Biochemist: What is the starting design, and how does it sit on its target?

The target, a PadR-type transcription regulator from Enterococcaceae: MKSNQLPLTETVFYLLIAFSEPIYGYLAIKKIEELSQREVRIAAGTMYGAIENFLKLDMLQQLSSNNERRKIYQTTKYGKQILEAEVLRMQHCINIFDSNNRGEKNEETI

The binder, a nanobody: EVQLVESGGGVVQPGGSLRLSCVASRILSDETQMAWYRQTPGNQRDWLATITEGGTTYYADSVKGRFTVSRDNAKNTVYLQMNSLRPEDTALYYCRDSGSPYWGQGTLVTVSS

The predicted pose of the binder on its target:
């Protein structure tokens, strides 16, 4: 099954990882900054725009009620499938790179 | 430096119960979501349960109805009450502040006859 959502942008990739557990949006930003060694810093407005898209695409679910001041989100089963498909896509890219370089390394084995 | 120390693990028979504790030297984040995870060798850590600063709880389907997370803010402690334990619950159990990337050493739970 091929998804129209691939490849994921770096921001989308990290957000889906951060929401693998139920988590407040602002804590997801902090989690991503630490996981990416501060290379991925997401503005709150950008994150909430992405969350709205994820909800429309059924890639995230809101677990908290709308009455709560802080909203908690979690990646759905579908969102996890998309994330896993992206990981497989990247593993394939690594395999292609390794196969291309393996011939060169064999020629240098003397 | 924030330290989270898990304890209460041990060996228990199937159907048994254990209560895990997680003591924090301080909460890393004033926003204070705390979570429990577990890990078996060669696998990623699995999320189990979350408790918010206000006491609202969430559970993974695999443990819902058997595990209960709670917190005692006066003691900087989060608990995981595990009932009706099964051999597949055998794992290293971790707690963490959900806004932090840091992991403790965990506490081992073995469910075996």
């Amino acid at each position: 099954m091929k998804s129209n959502q691939l490849p994921l942008t770096e921001t989308v990739f990290y957000l889906l990882i951060a929401f693998s557990e139920p988590i407040y949006g602002y804590l997801a930003i902090k989690k991503i900054e630490e996981l990416s060694q501060r290379e991925v810093r997401i503005a709150a407005g950008t994150m909430y725009g992405a969350i709205e898209n994820f909800l429309k695409l059924d890639m995230l679910q809101q677990l908290s009620s709308n009455n709560e001041r802080r909203k908690i989100y979690q990646t759905t089963k579908y969102g996890k499938q998309i994330l896993e498909a992206e990981v497989l896509r990247m593993q394939h890219c690594i395999n292609i790179f390794d196969s291309n370089n393996r011939g060169e390394k064999n020629e240098e084995t003397i | 430096e924030v330290q989270l120390v898990e304890s209460g693990g041990g060996v228990v028979q199937p159907g048994g119960s254990l209560r895990l504790s997680c003591v924090a030297s301080r909460i890393l984040s004033d926003e204070t979501q705390m979570a429990w995870y577990r890990q078996t060798p060669g696998n990623q850590r699995d999320w189990l349960a979350t408790i918010t600063e206000g006491g609202t709880t969430y559970y993974a389907d695999s443990v819902k109805g058997r595990f209960t997370v709670s917190r005692d803010n006066a003691k900087n402690t989060v608990y995981l009450q595990m009932n009706s334990l099964r051999p597949e619950d055998t794992a290293l159990y971790y707690c963490r502040d959900s806004g932090s990337p840091y992991w403790g050493q965990g506490t081992l739970v073995t469910v075996s006859s």

Structural biologist: All the structures and outcomes here are predicted rather than measured. Numbering runs sequentially along each chain, not by an antibody scheme. The binder's Q33, Y37, W47, T52 and S98 gather around a target loop running from E21 to Y24. Its CDR2 also reaches the target's L63, R70 and I72, while CDR1 and CDR3 meet a helical stretch from Y26 to E34.

Biochemist: What does E31->D do? That CDR1 glutamate rests against the target's Y26.

Structural biologist: The modelled interface is essentially unchanged, so the starting design remains the parent sequence, the best so far. The shorter aspartate keeps the charge and makes a backbone hydrogen bond with Y26, apparently an even trade.

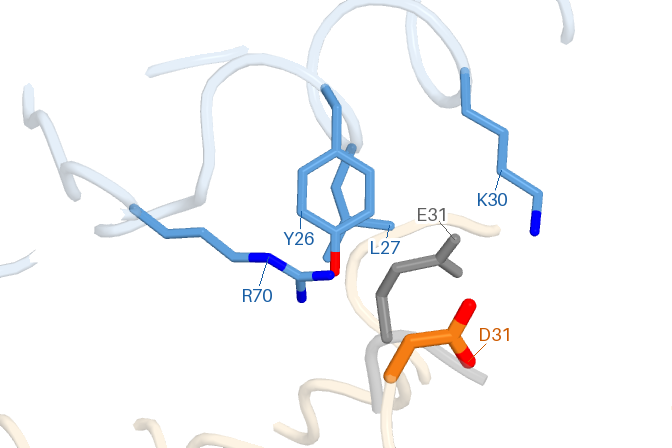
E31->D near the target's Y26, L27, K30 and R70, with the old side chain gray, the new one orange and target residues blue. These views use one predicted model apiece and draw its polar contacts as dashes; the description keeps to bonds found in a majority of the models.

Biochemist: And P101->V, in CDR3, where proline lies against the target's E34?

Structural biologist: The modelled interface improves, and this mutant becomes the parent sequence. Valine keeps the E34 contact and adds the target's L35, probably because its branched, nonpolar side chain suits that helical leucine.

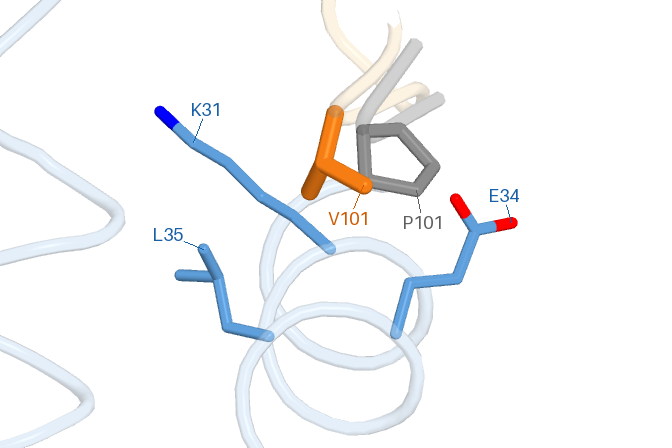
P101->V with the target's K31, E34 and L35.

Biochemist: What about T56->K/R96->Y/G99->P? In CDR2, T56 has no steady contact. In CDR3, R96 pairs with the target's E21 but sits near its positive K31, and G99 grazes the helix.

Structural biologist: Together they improve the modelled interface and are carried forward. K56 forms a salt bridge with the target's E68, Y96 lies against E21, and P99 against L27 and K30. The binder loses Y37's hydrogen bond to E21 and rearranges its Q33 contacts. A new charge pair, less repulsion and a stiffer loop could each help, but their shares cannot be separated.

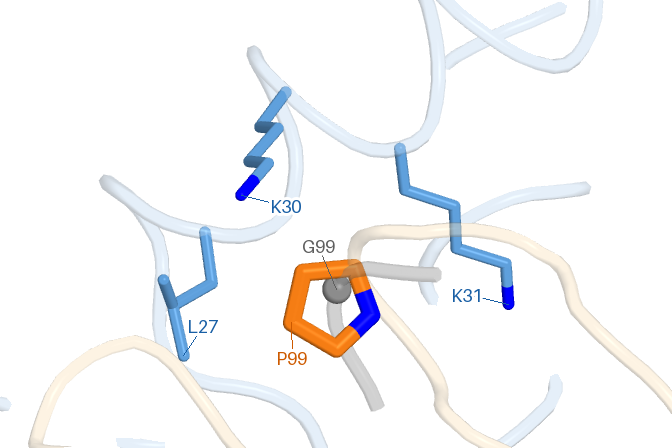
G99->P with the target's L27, K30 and K31.

Biochemist: Take E31->D/T52->I/P99->R/S100->T. E31 now pairs with the target's K30, T52 touches Y24, P99 meets L27 and K30, and S100 skims K30 and E34.

Structural biologist: The modelled interface deteriorates. I52 adds the target's I72 and T100 stays peripheral, but D31 loses the salt bridge, and R99 brings positive charge close to K30. That repulsion, with the loss of proline, is a plausible cause.

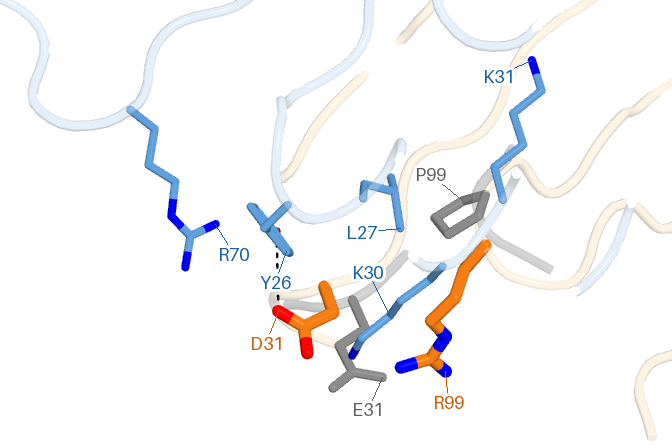
P99->R and E31->D with the target's Y26, L27, K30, K31 and R70.

Biochemist: How about D30->K? This CDR1 aspartate only brushes the target's Y26 and R70.

Structural biologist: Reversing the charge leaves the modelled interface about level, and the parent sequence stays. The lysine finds no steady partner, which suggests this side chain matters little.

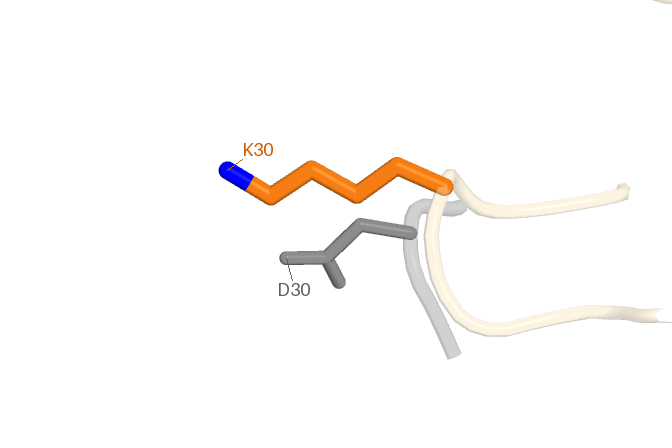
D30->K, with no target residue near enough to draw.

Biochemist: And Q33->S/P99->S/S100->Q? In CDR1, Q33 touches the target's I23 and hydrogen-bonds to the backbone of P22 and Y24. P99 lies against the helix, with S100 at its edge.

Structural biologist: Here the modelled interface deteriorates sharply. S33 has no steady contact, and the binder's T52 loses Y24. S99 makes a backbone hydrogen bond with the target's K30, which Q100 merely grazes. Serine is probably too short to hold the target loop from position 33, though losing proline may also contribute.

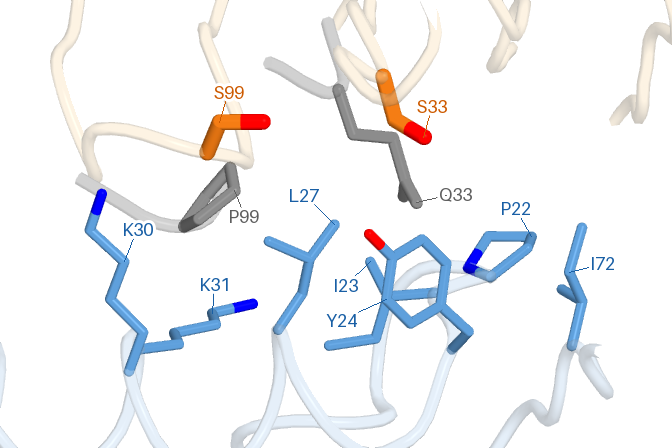
Q33->S and P99->S with the target's P22, I23, Y24, L27 and K30.

Biochemist: What of T52->I/S98->V/P99->D? The old residues touch the target's Y24, hydrogen-bond to its E21, and cover L27 and K30, respectively.

Structural biologist: The deterioration in the modelled interface is large. V98 touches the target's I23 but has no hydroxyl for E21, although the binder's Y37 regains its bond there. I52 and D99 make only glancing contacts, and Y58 and V101 each lose one. Several anchors seem to loosen together.

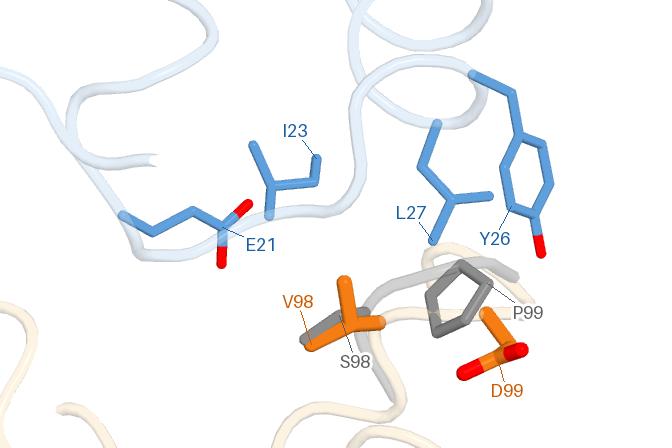
P99->D and S98->V with the target's E21, I23, Y26 and L27, the old binder overlaid on the new pose.

Biochemist: What happens with Q33->N alone, shortening the side chain that holds the target's P22, I23 and Y24?

Structural biologist: The modelled interface deteriorates. Asparagine keeps the backbone bond to P22 but loses I23 and Y24. With one carbon fewer, it probably reaches less of the loop in this setting.

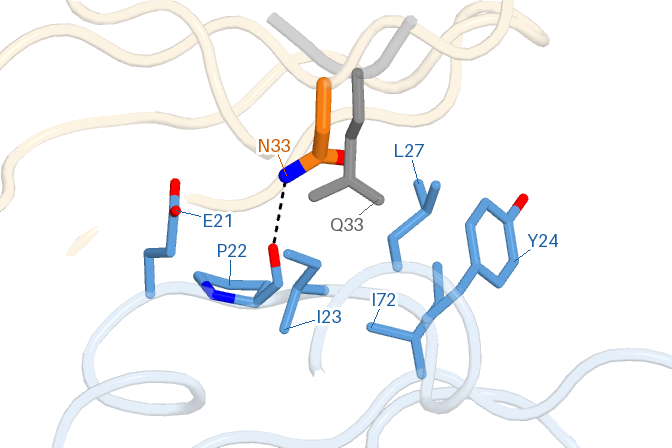
Q33->N with the target's P22, I23, Y24 and L27.

Biochemist: And E31->D alone in this parent sequence, where the glutamate pairs with the target's K30?

Structural biologist: There is no real change in the modelled interface, and the replacement is not kept. D31 just brushes the target's L27, so the salt bridge appears dispensable.

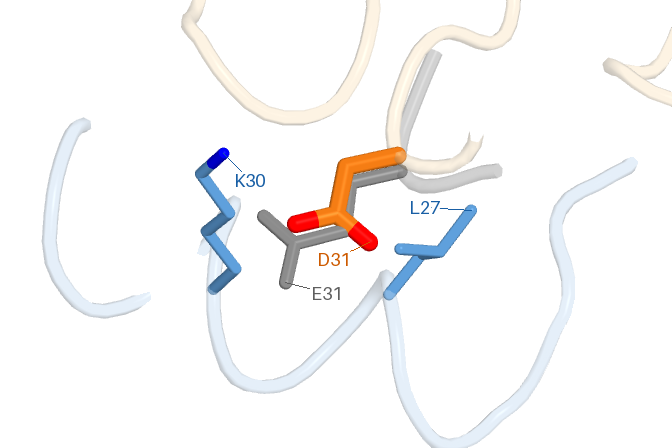
E31->D with the target's L27 and K30.

Biochemist: How does P99->Q fare, replacing the ring that lies against the target's L27 and K30?

Structural biologist: It makes the modelled interface deteriorate. Glutamine touches both residues too, and the binder's Q33 even gains contacts, so lost partners don't explain it. Proline may instead help by restricting the shape of CDR3.

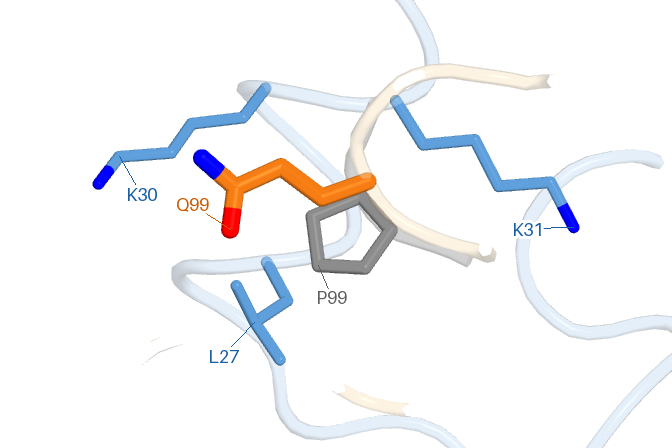
P99->Q with the target's L27, K30 and K31.

Biochemist: Consider D30->S/T52->N/Y58->F/P99->S. D30 is marginal, T52 meets the target's Y24, Y58 spans P22, L63 and I72, and P99 sits against the helix.

Structural biologist: The modelled interface deteriorates a great deal. S30 has no steady partner, and F58 keeps the tyrosine's contacts. N52 loses the target's Y24, while S99 is left with a backbone bond to K30. Those two are the likelier culprits, despite new hydrogen bonds to E21 elsewhere.

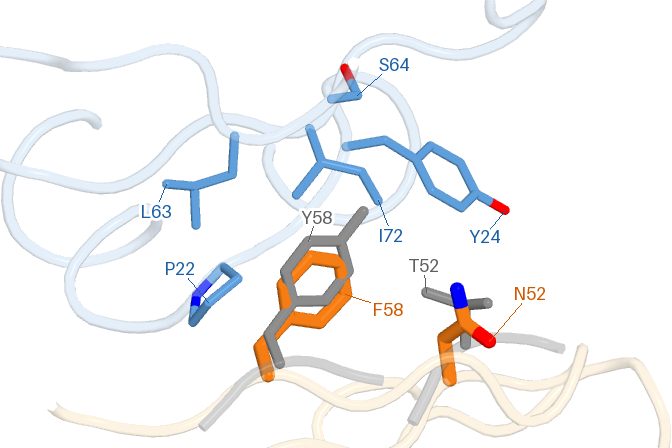
Y58->F and T52->N with the target's P22, Y24, L63 and I72.

Biochemist: What about S100->Q alone? The serine hardly reaches the target's K30 and E34.

Structural biologist: The modelled interface holds steady, as does the parent sequence. Glutamine is equally peripheral, so this replacement probably did little harm in the earlier triple mutant.

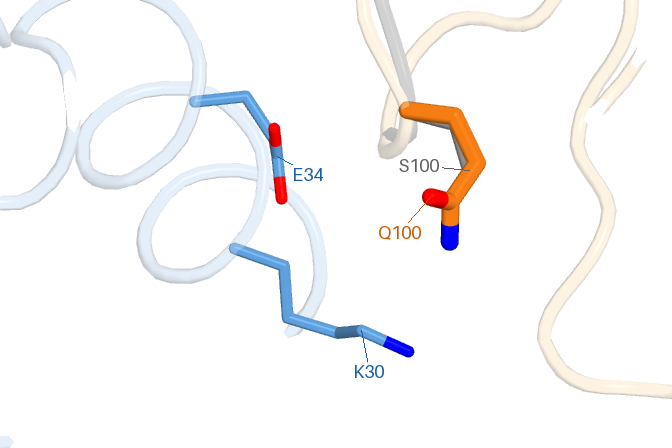
S100->Q with the target's K30 and E34.

Biochemist: And L28->F/Q33->N/E53->D/G54->N? L28 in CDR1 and G54 in CDR2 lack steady contacts, Q33 holds the target loop, and E53 pairs with the target's R70.

Structural biologist: With this set the modelled interface improves, giving a new parent sequence. F28 has no steady contact, D53 keeps the salt bridge, and N54 hydrogen-bonds to the target's Y24. N33 holds both P22 and I23, and the binder's A35 and Y37 engage E21. Since Q33->N was unfavorable alone, its companions apparently compensate, perhaps with N54 taking over at Y24.

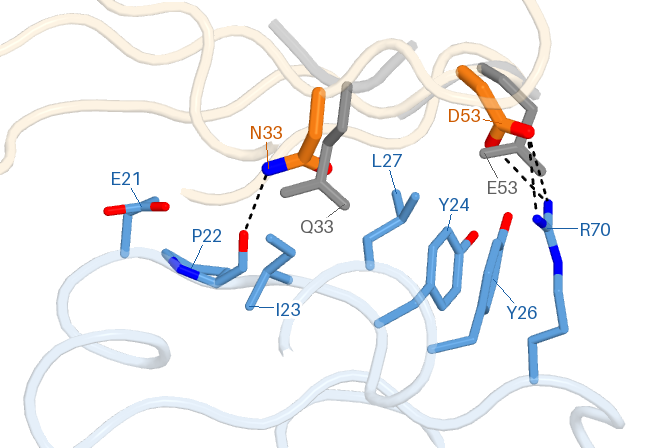
Q33->N and E53->D with the target's P22, I23, Y24 and R70.

Biochemist: What does D30->K/E31->D/G55->D do? D30 now has a backbone bond with the target's Y26, E31 touches L27 and pairs with K30, and G55 in CDR2 has no steady partner.

Structural biologist: The modelled interface deteriorates. Neither the new lysine nor D55 finds a steady partner, and D31 only skims the target's L27. The binder's A35, Y37 and S98 also lose contacts with E21, so the cost may lie in a shift at that loop.

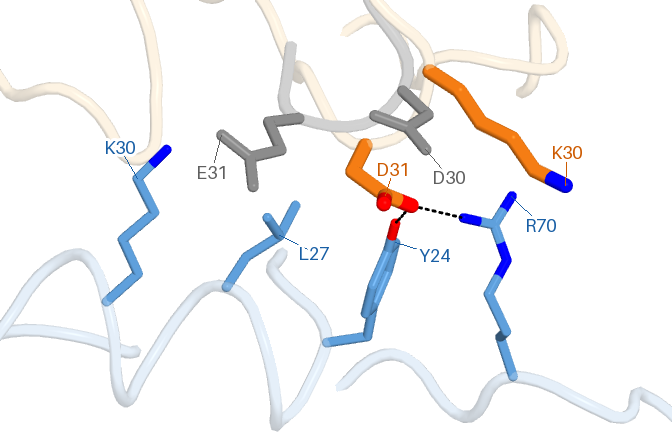
E31->D and D30->K with the target's Y24, L27, K30 and R70.

Biochemist: Take T52->H/D53->Q/S98->R/P99->V. Their present partners on the target are Y24, R70, E21, and L27 with K30, respectively.

Structural biologist: The modelled interface deteriorates severely. No reliable binding arrangement emerges, so new contacts cannot be assigned. Removing a charge pair and the proline while enlarging two small interface residues may be too much at once.

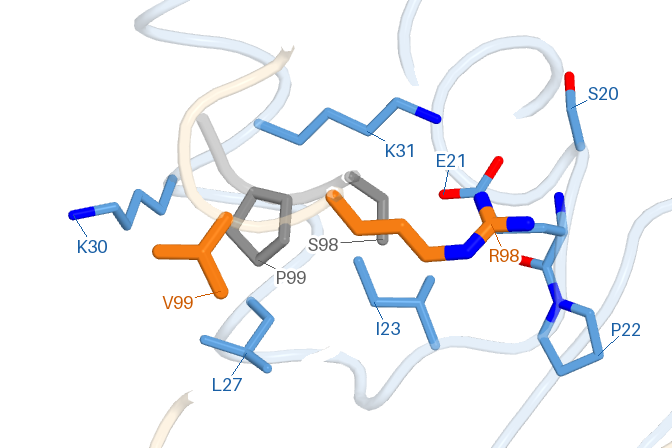
S98->R and P99->V overlaid on the earlier design's pose, with the target's E21, I23, L27 and K30.

Biochemist: And S98->K alone, where serine touches and hydrogen-bonds to the target's E21?

Structural biologist: This replacement makes the modelled interface deteriorate drastically. Lysine does form a salt bridge with E21, and reaches the target's P22, I23 and L27. But the binder's D30 loses Y26, and its E31 loses L27 and K30. The long side chain probably forces the binder to shift, so an attractive charge pair need not mean a better fit.

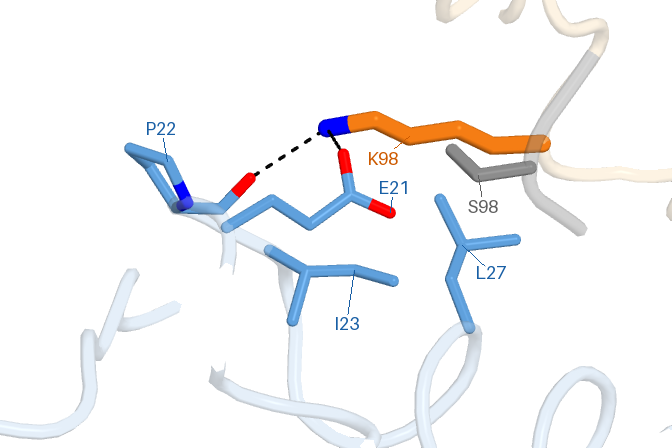
S98->K with the target's E21, P22, I23 and L27, the old binder overlaid on the new pose.

Biochemist: What about S29->N/D30->K/E31->D, all in CDR1? S29 has no steady contact, D30 bonds with the target's Y26, and E31 meets L27 and K30.

Structural biologist: The modelled interface stays about the same, and the mutant is not kept. N29 remains unengaged, positions 30 and 31 keep their partners, and the binder's N54 loses its bond to Y24. The two replacements shared with the G55->D mutant are tolerated here, which casts suspicion on D55 without isolating it.

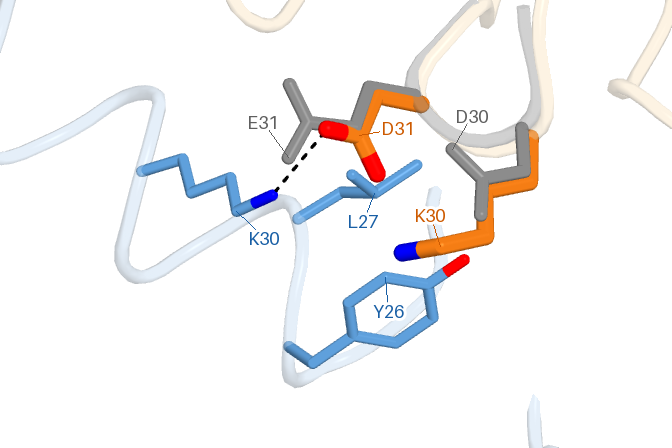
E31->D and D30->K with the target's Y26, L27 and K30.

Biochemist: Which design comes out best overall?

Structural biologist: The one carrying L28->F/Q33->N/E53->D/G54->N/T56->K/R96->Y/G99->P/P101->V. Its modelled interface is confidently predicted and greatly improved over the start.

Its sequence: EVQLVESGGGVVQPGGSLRLSCVASRIFSDETNMAWYRQTPGNQRDWLATITDNGKTYYADSVKGRFTVSRDNAKNTVYLQMNSLRPEDTALYYCYDSPSVYWGQGTLVTVSS

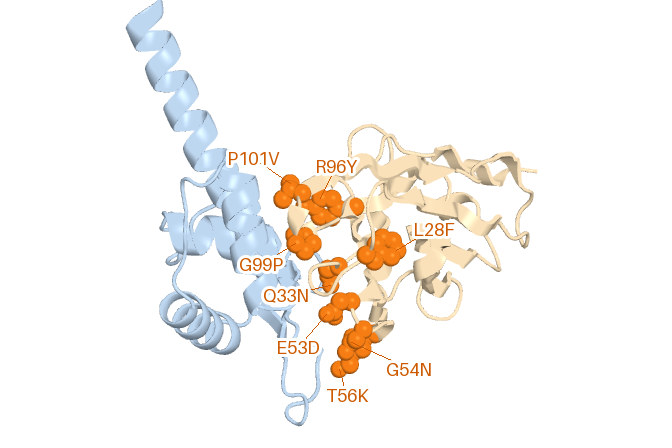
The whole final complex, with the target pale blue, the binder pale orange and side chains that differ from the start as orange spheres.

Biochemist: So what does this target want from a binder?

Structural biologist: The predictions favor a close fit around the target's E21 to Y24 loop. On the binder, that means a small hydroxyl at 98 and tyrosines at 37 and 96 for E21, an amide at 33 for the loop backbone, and T52 and N54 for Y24. The aromatic W47 and Y58 flank P22. An acid at 53 and lysine at 56 complement the target's R70 and E68, although neither is tested alone. Against the target helix, the predictions favor proline at binder position 99 and valine at 101, while 30, 31 and 100 tolerate some change. They argue against enlarging S98, even to make a salt bridge, replacing P99, or shortening residue 33 without compensating changes.